# Side-chain replacements in a minibinder against a polymerase nucleotidyl transferase domain

The target is a polymerase nucleotidyl transferase domain-containing protein from Chloroflexota.

Target sequence: MASQFLNSSRVASKTRQQSRNYPHWPSVERFVEQVRKFRPALVLLFGSVATGEFTQHSDADVLVVFQQPVSWEAVYACSDGVVQPVVKTWSELETKLKAGEPFYCEIAEDAQVLFDADGVYEQLKRLAATSRQDWGLKRTSSGWCWAGGKDAVA

Starting binder sequence: MSEKEEELLEELEEKARELARKLNASIFMVSFKKDGNFYELLVVIDKDGNITFILFKRGEPIPINSEETFKIAIEVLENALAQ

Predicted starting complex, target first:
């Protein structure tokens, strides 16, 4: 079973407990069991279910990370329609984070680990932290921001 | 493009320039969650003042080609301006 105990902070524990009240939580558990046949490196819950901000109409957002490509269609076949997967290889995820894309930094910060093959989530957190520093990403009330390309050329 | 979409594009560009001035920047990316979806807007203002927008939904680019997508892009900028 993917264990939420990897996130032991008091805030993380309360949020994990809220996520267990998601009406379709069994669909998330079933997805994780089914997707493991593809031997993912990391499976992360993110989005409204992970942060406890879900409604009965929310989908469950799950990032599935592989060392070698697996098609989105093969991963989605493990879903009964509740889980909306994002599928990346580690290399693709690394490229997105190095490019300063806030979406993946948000995932790294707010995620709950559903499955981790071998310390991959710690590697992701370090990469996201480096990206935040390199790009000067700033947290806002509803997202992230970075800015650059000052008008030094004029 | 419809008349409404032209009005929304003008509003989008105005807000992008306003945020660029506030940030003292010619390239920036801001994000915003709406209805459980994560949106990002990349804004690039070149030396001639031309603005390029790329709207992302869940980490993937989507076109800004409807009243809805224009309004989402504007809302991303409005949220960033309110910070």

All structures and outcomes here are computed predictions, assessed at the binding interface, and none is measured.

## Methionine 29 to phenylalanine

Each mutant is compared with the parent sequence, the best binder so far. In the binder's first strand, Met29 rests against target Pro102 and Trp146 and forms a backbone hydrogen bond with Trp146. How does an aromatic ring fare here?

Result: The mutant is predicted to bind more weakly. Phe29 keeps these contacts and also reaches target Glu101, but a rigid ring may fit less comfortably than flexible methionine.

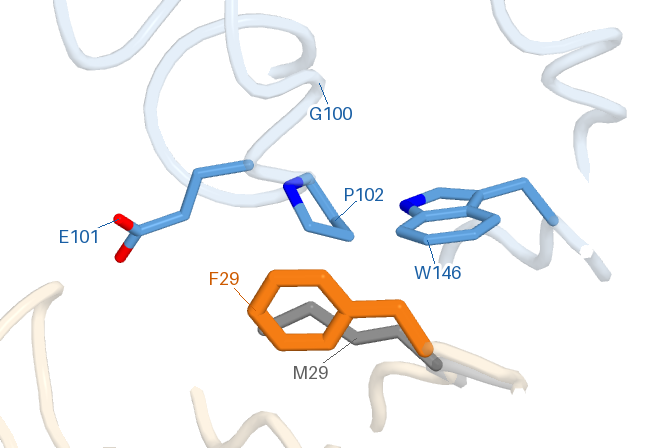
Methionine 29 to phenylalanine, with the old side chain gray, the new one orange, and target Gly100, Glu101, Pro102 and Trp146 blue. The close-ups each come from a single predicted structure, whose polar contacts are dashed; the text follows the consensus of the predictions, so the two can differ.

## Alanine 25 to glycine

Ala25, in a binder loop, lies against target Ala147 and Gly148. What happens without its methyl group?

Result: The replacement is predicted to be harmless, but is not kept. Gly25 only grazes Gly148, and binder Ser26 loses its backbone hydrogen bond to that residue, so these contacts seem to contribute little.

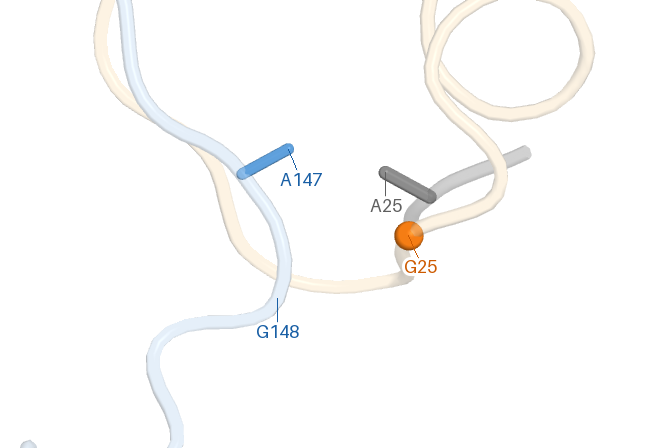
Alanine 25 to glycine, beside target Ala147 and Gly148.

## Methionine 29 to valine

Can a short, branched side chain take over from binder Met29 against target Pro102 and Trp146?

Result: Predicted affinity decreases. Val29 still touches both, but binder Val30, Leu42 and Gln83 lose their packing against target Cys145, Trp146 and Thr140, respectively. Valine probably fills the space less well.

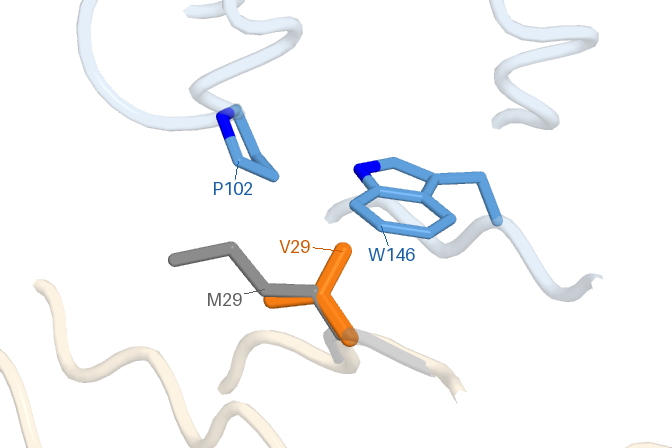
Methionine 29 to valine, near target Pro102 and Trp146.

## Serine 31 to valine and phenylalanine 38 to arginine

Binder Ser31, in the first strand, hydrogen bonds to the backbone of target Trp144 through its own backbone and its hydroxyl. Phe38, in the second strand, sits against target Pro102, Phe103 and Glu106. What follows from replacing both?

Result: This mutant is a far poorer predicted binder, with no reliably placed complex. Valine lacks the hydroxyl, and arginine brings charge to a largely nonpolar patch; either or both could be responsible.

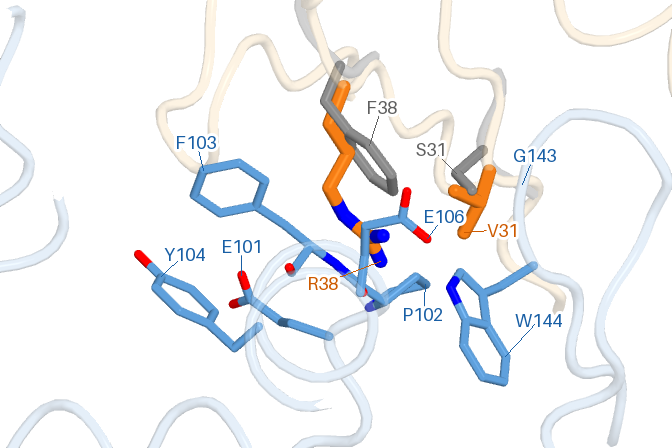
Serine 31 to valine and phenylalanine 38 to arginine, overlaid on the parent's pose near target Pro102, Phe103, Glu106 and Trp144.

## Glutamate 60 to aspartate

Binder loop residue Glu60 forms a salt bridge with target Lys88. Does the length of the acid matter?

Result: Predicted affinity is essentially unchanged, and the parent sequence stays. Asp60 preserves the bridge, suggesting that either length supplies the charge adequately.

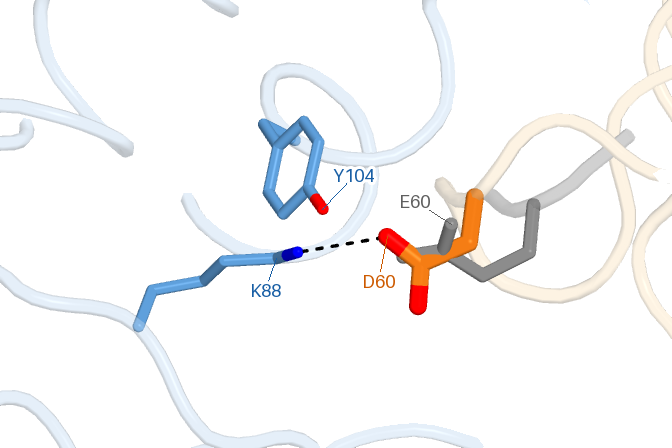
Glutamate 60 to aspartate, with target Lys88 and Tyr104.

## Valine 30 to alanine

Val30, in the binder's first strand, leans on target Cys145. What does trimming it do?

Result: The mutant is predicted to bind about as tightly and is not adopted. Binder Ser26 loses its bond to target Gly148, but Ala30 still reaches Cys145, so a methyl group appears sufficient.

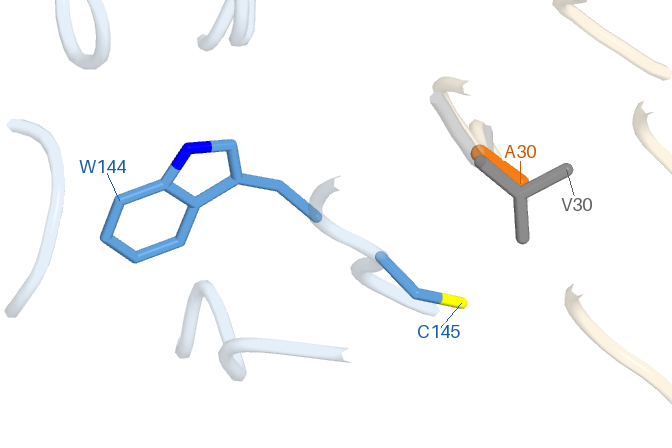
Valine 30 to alanine, beside target Trp144 and Cys145.

## Serine 31 to lysine

Binder Ser31 offers its hydroxyl to the backbone of target Trp144. How does a long, charged side chain compare?

Result: Predicted affinity decreases sharply, and no dependable binding arrangement emerges. This single replacement shows that position 31 is sensitive. Lysine probably cannot fit where serine bonds so close to the target backbone.

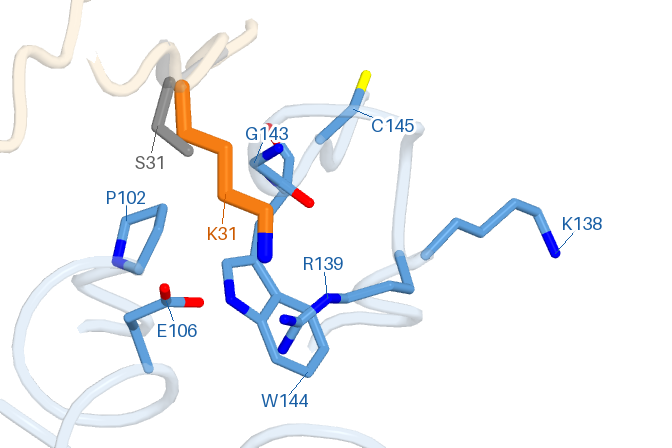
Serine 31 to lysine, overlaid on the parent's pose near target Pro102, Glu106, Gly143 and Trp144.

## Phenylalanine 28 to tyrosine

Phe28, in the binder's first strand, covers target Ala147. What is the effect of adding a hydroxyl to the ring?

Result: The mutant is predicted to bind more tightly and becomes the parent sequence. Tyr28 covers the same residue with no new hydrogen bond to the target, so the contacts do not explain the gain.

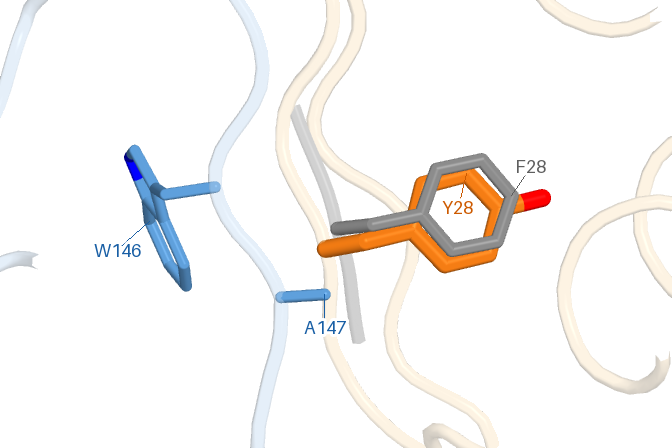
Phenylalanine 28 to tyrosine, near target Trp146 and Ala147.

## Alanine 25 to valine and glutamate 60 to alanine

In this parent, binder Ala25 touches target Ala147, and Glu60 pairs with target Lys88. How does enlarging one and neutralizing the other turn out?

Result: The pair is predicted to be harmful. Val25 adds contact with target Gly148, but Ala60 has no lasting partner. Binder Leu23, Ser26 and Phe38 also lose contacts with target Cys145, Gly148 and Trp144, respectively. The missing salt bridge is a plausible cause, though valine may contribute.

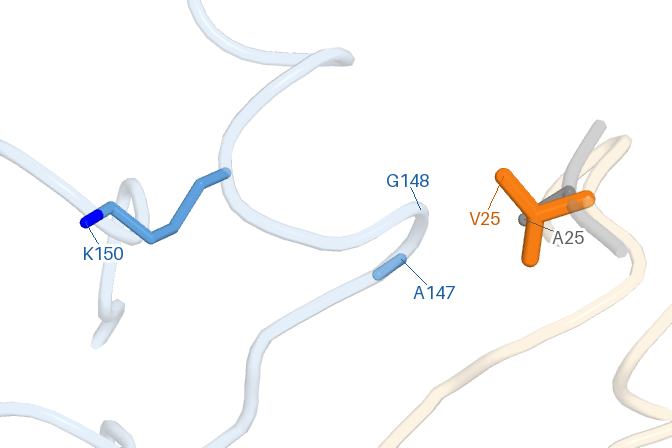
Alanine 25 to valine, near target Ala147, Gly148 and Lys150.

## Leucine 23 to alanine and glutamate 60 to serine

Leu23, in the binder's first helix, nestles against target Cys145 and Ala147, while Glu60 bridges to target Lys88. Can smaller residues serve?

Result: This mutant is a poorer predicted binder. Ala23 merely brushes Ala147, Ser60 makes no stable contact, and binder Ser26 and Phe38 again lose their contacts with target Gly148 and Trp144. Reduced packing and the lost charge may both matter.

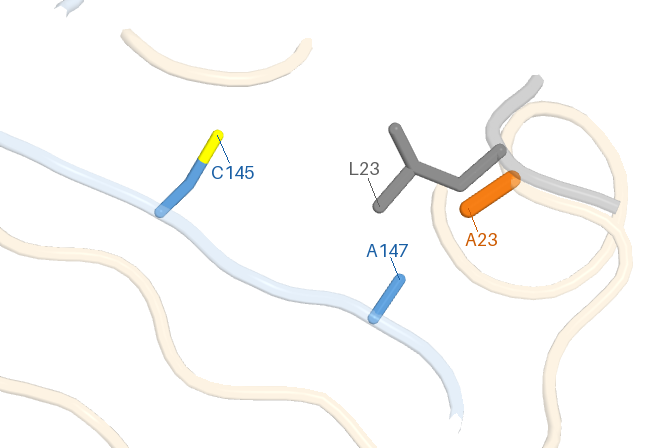
Leucine 23 to alanine, beside target Cys145 and Ala147.

## Phenylalanine 32 to tryptophan and glutamate 60 to valine

Phe32, in the binder's first strand, only skims target Ser142, and Glu60 pairs with target Lys88. What do a larger ring and a nonpolar loop residue bring?

Result: Predicted affinity decreases. Trp32 gains no contact and Val60 forms no bridge. Binder Phe38 and Phe56 come away from target Trp144 and Glu101, and binder Gly59 loses its backbone hydrogen bond to target Lys96. Removing the acid is the common thread in these last mutants, although none isolates it.

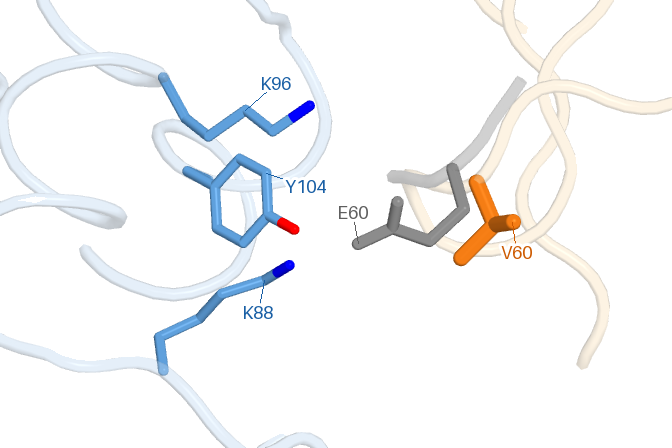
Glutamate 60 to valine, with target Lys88, Lys96 and Tyr104.

## Asparagine 24 to glycine

Asn24 lies in the loop after the binder's first helix and has no persistent target contact. Does replacing it make a difference?

Result: The replacement is predicted to be helpful and joins Tyr28 in the parent sequence. Gly24 makes no lasting contact either, and binder Ser26 loses its bond to target Gly148. The contacts offer no explanation; glycine may ease the turn out of the helix.

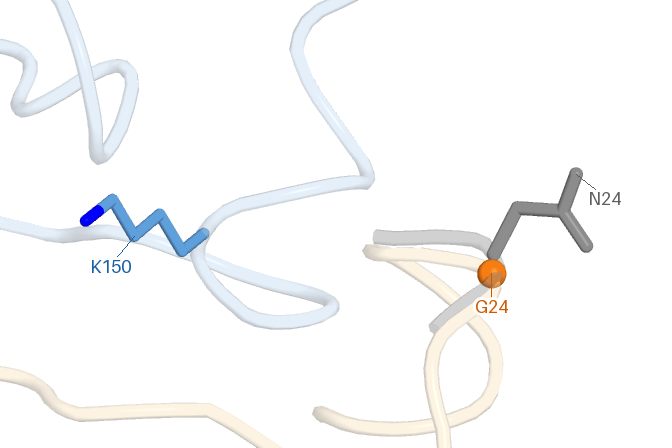
Asparagine 24 to glycine, near target Lys150.

## Valine 43 to threonine

Val43, in the binder's second strand, makes no sustained contact with the target. What does a polar residue of similar shape do?

Result: Predicted affinity hardly moves, so Val43 stays. Thr43 is also away from the interface, and its similar branching probably preserves the strand.

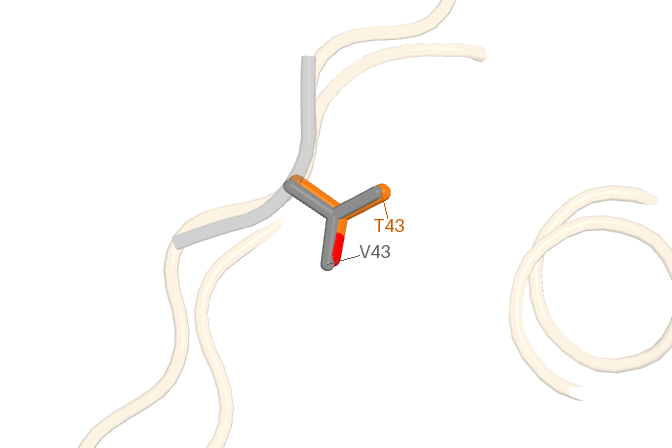
Valine 43 to threonine, with no target residue close enough to draw.

## Methionine 29 to glutamate

Binder Met29 lies against target Pro102 and Trp146. How does an acid of similar length perform?

Result: The mutant is predicted to bind much more weakly. Glu29 keeps the contacts and adds a hydrogen bond to Trp146, while binder Gly59 loses its bond to target Lys96. Taking a charge out of water and into a nonpolar site likely costs more than the new bond returns.

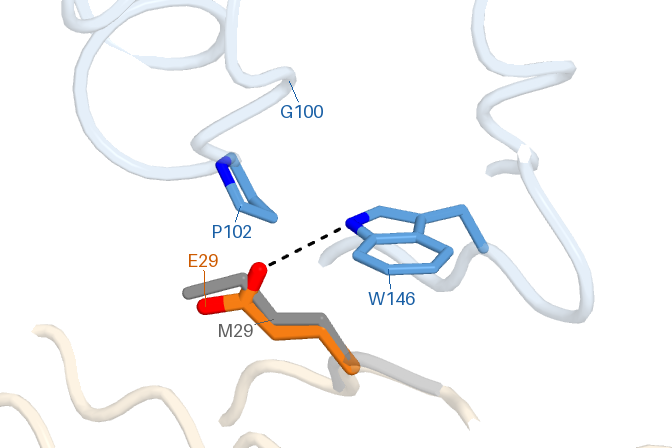
Methionine 29 to glutamate, near target Gly100, Pro102 and Trp146.

## Glutamate 60 to aspartate and glutamine 83 to serine

Binder Glu60 pairs with target Lys88. Gln83, the binder's last residue, touches target Thr140 and hydrogen bonds to the backbone and side chain of target Ser141. What if both are shortened?

Result: Together the replacements are predicted to be harmless, and neither is kept. Asp60 retains the bridge, while Ser83 only brushes Thr140 and Ser141. The terminal hydrogen bonds seem dispensable, perhaps because water can substitute.

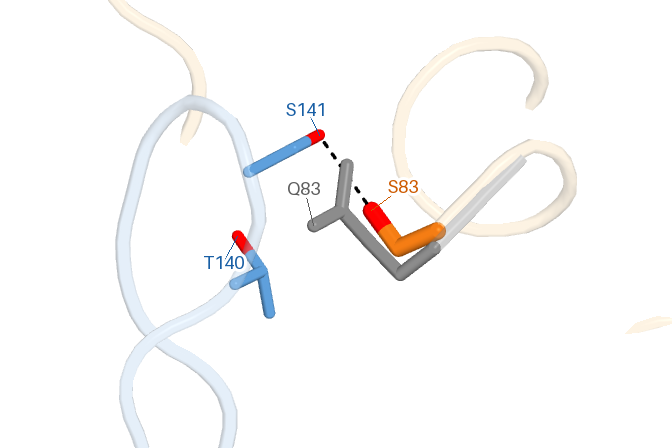
Glutamine 83 to serine, beside target Thr140 and Ser141.

## Leucine 42 to lysine and glutamine 83 to aspartate

Leu42, in the binder's second strand, abuts target Trp146, and Gln83 engages target Thr140 and Ser141. What comes of placing charges at both positions?

Result: Predicted affinity increases, and both replacements enter the parent sequence. Lys42 makes only glancing contact with Trp146, while Asp83 keeps glutamine's interactions. Aspartate may accept hydrogen bonds from Ser141 more strongly, but neither replacement is tested alone, so the credit cannot be assigned.

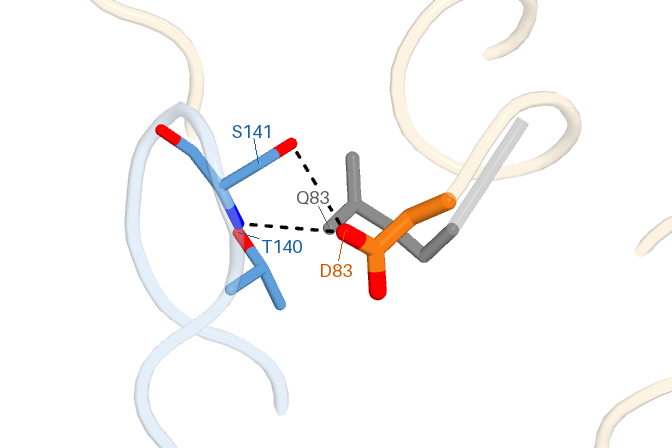
Glutamine 83 to aspartate, beside target Thr140 and Ser141.

## Methionine 29 to serine and glutamate 40 to isoleucine

Binder Met29 now contacts target Glu101, Pro102 and Trp146. Glu40, in the second strand, lies against target Pro102 and Phe103 and hydrogen bonds to the Phe103 backbone, close to the like charge of Glu101. What happens when the polar and nonpolar roles are exchanged?

Result: The mutant is a much poorer predicted binder and has no trustworthy docked position. Serine presumably leaves methionine's space unfilled, and isoleucine cannot make glutamate's hydrogen bond. Any relief of charge repulsion seems outweighed.

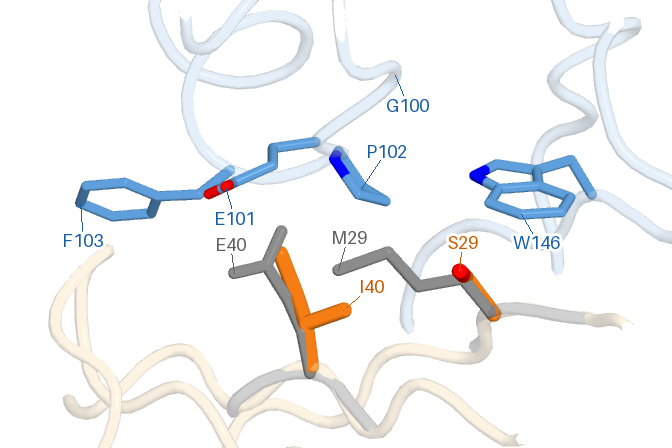
Methionine 29 to serine and glutamate 40 to isoleucine, overlaid on the parent's pose near target Glu101, Pro102, Phe103 and Trp146.

## Tyrosine 28 to tryptophan

Binder Tyr28 rests on target Ala147. How does a larger aromatic side chain compare?

Result: The replacement is predicted to be harmful, so tyrosine remains. Trp28 touches the same residue, leaving the difference unexplained by contacts. Its extra bulk may be awkward here.

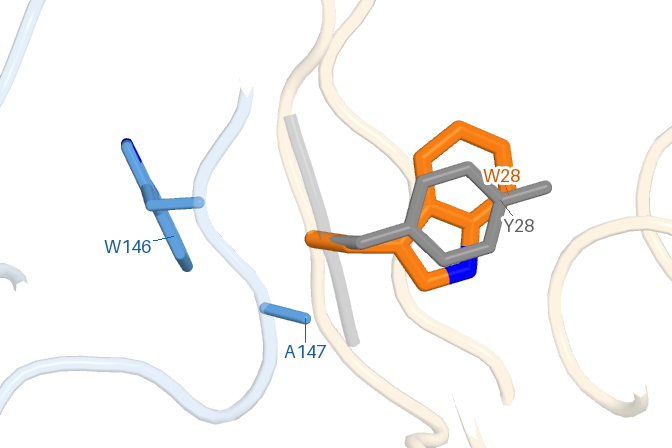
Tyrosine 28 to tryptophan, near target Trp146 and Ala147.

## Serine 31 to glycine and glutamate 60 to arginine

Binder Ser31 bonds to the backbone of target Trp144, and Glu60 to target Lys88. What follows from removing one side chain and reversing the other's charge?

Result: Predicted affinity decreases steeply. Gly31 keeps only the backbone pairing, and Arg60 finds no stable partner. Binder Leu23, Phe56 and Gly59 lose contacts with target Cys145, Glu101 and Lys96, respectively. The missing hydroxyl, a floppier strand and repulsion from Lys88 could all contribute.

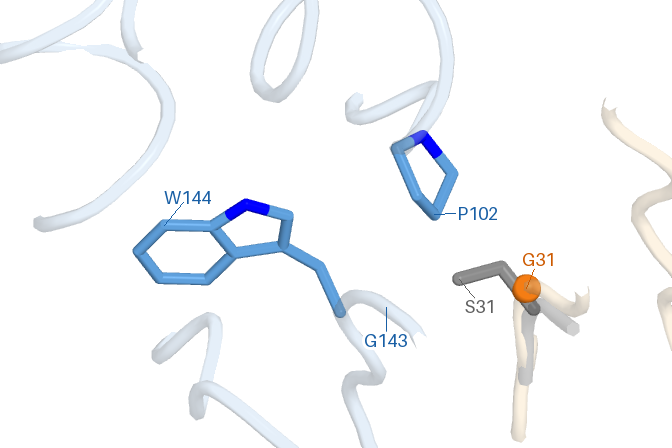
Serine 31 to glycine, near target Pro102, Gly143 and Trp144.

## The overall design and the target's preferences

The best design carries asparagine 24 to glycine, phenylalanine 28 to tyrosine, leucine 42 to lysine and glutamine 83 to aspartate. It is predicted to bind far more tightly than the starting binder, with a confidently modelled interface.

Final binder sequence: MSEKEEELLEELEEKARELARKLGASIYMVSFKKDGNFYELKVVIDKDGNITFILFKRGEPIPINSEETFKIAIEVLENALAD

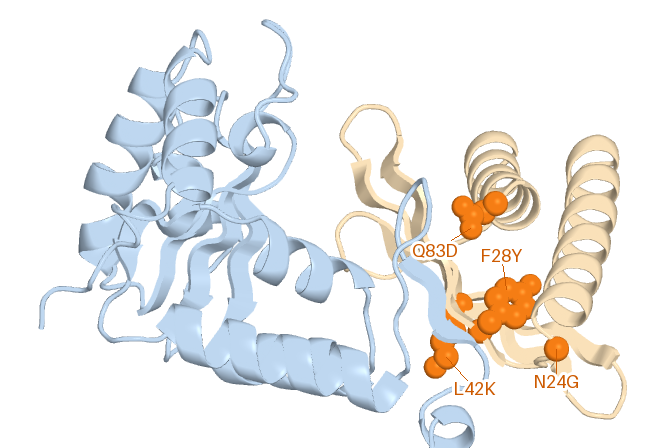
The final complex, with the target pale blue, the binder pale orange and side chains that differ from the start as orange spheres.

The predictions favor a binder strand, residues 27 to 33, that pairs backbone to backbone with target Ser142, Trp144, Trp146 and Gly148. Along it, they prefer flexible, nonpolar Met29 against target Pro102 and Trp146, small Ser31 with its hydroxyl on the target backbone, and tyrosine at 28 over either phenylalanine or tryptophan.

Around that strand, they favor an acid of either length at binder position 60 facing target Lys88, glycine at 24, and Lys42 together with Asp83. Binder Leu23, Phe38 and Glu40 look worth keeping, although each is replaced only alongside another residue. The salt bridges from binder Lys33 to target Glu106 and from binder Arg58 to target Asp61 persist but are untested. Binder positions 25, 30 and 83 tolerate smaller side chains.

The predictions most clearly disfavor a negative charge at binder position 29 and a long, charged side chain at 31, and every mutant lacking the acid at 60 is a poorer predicted binder.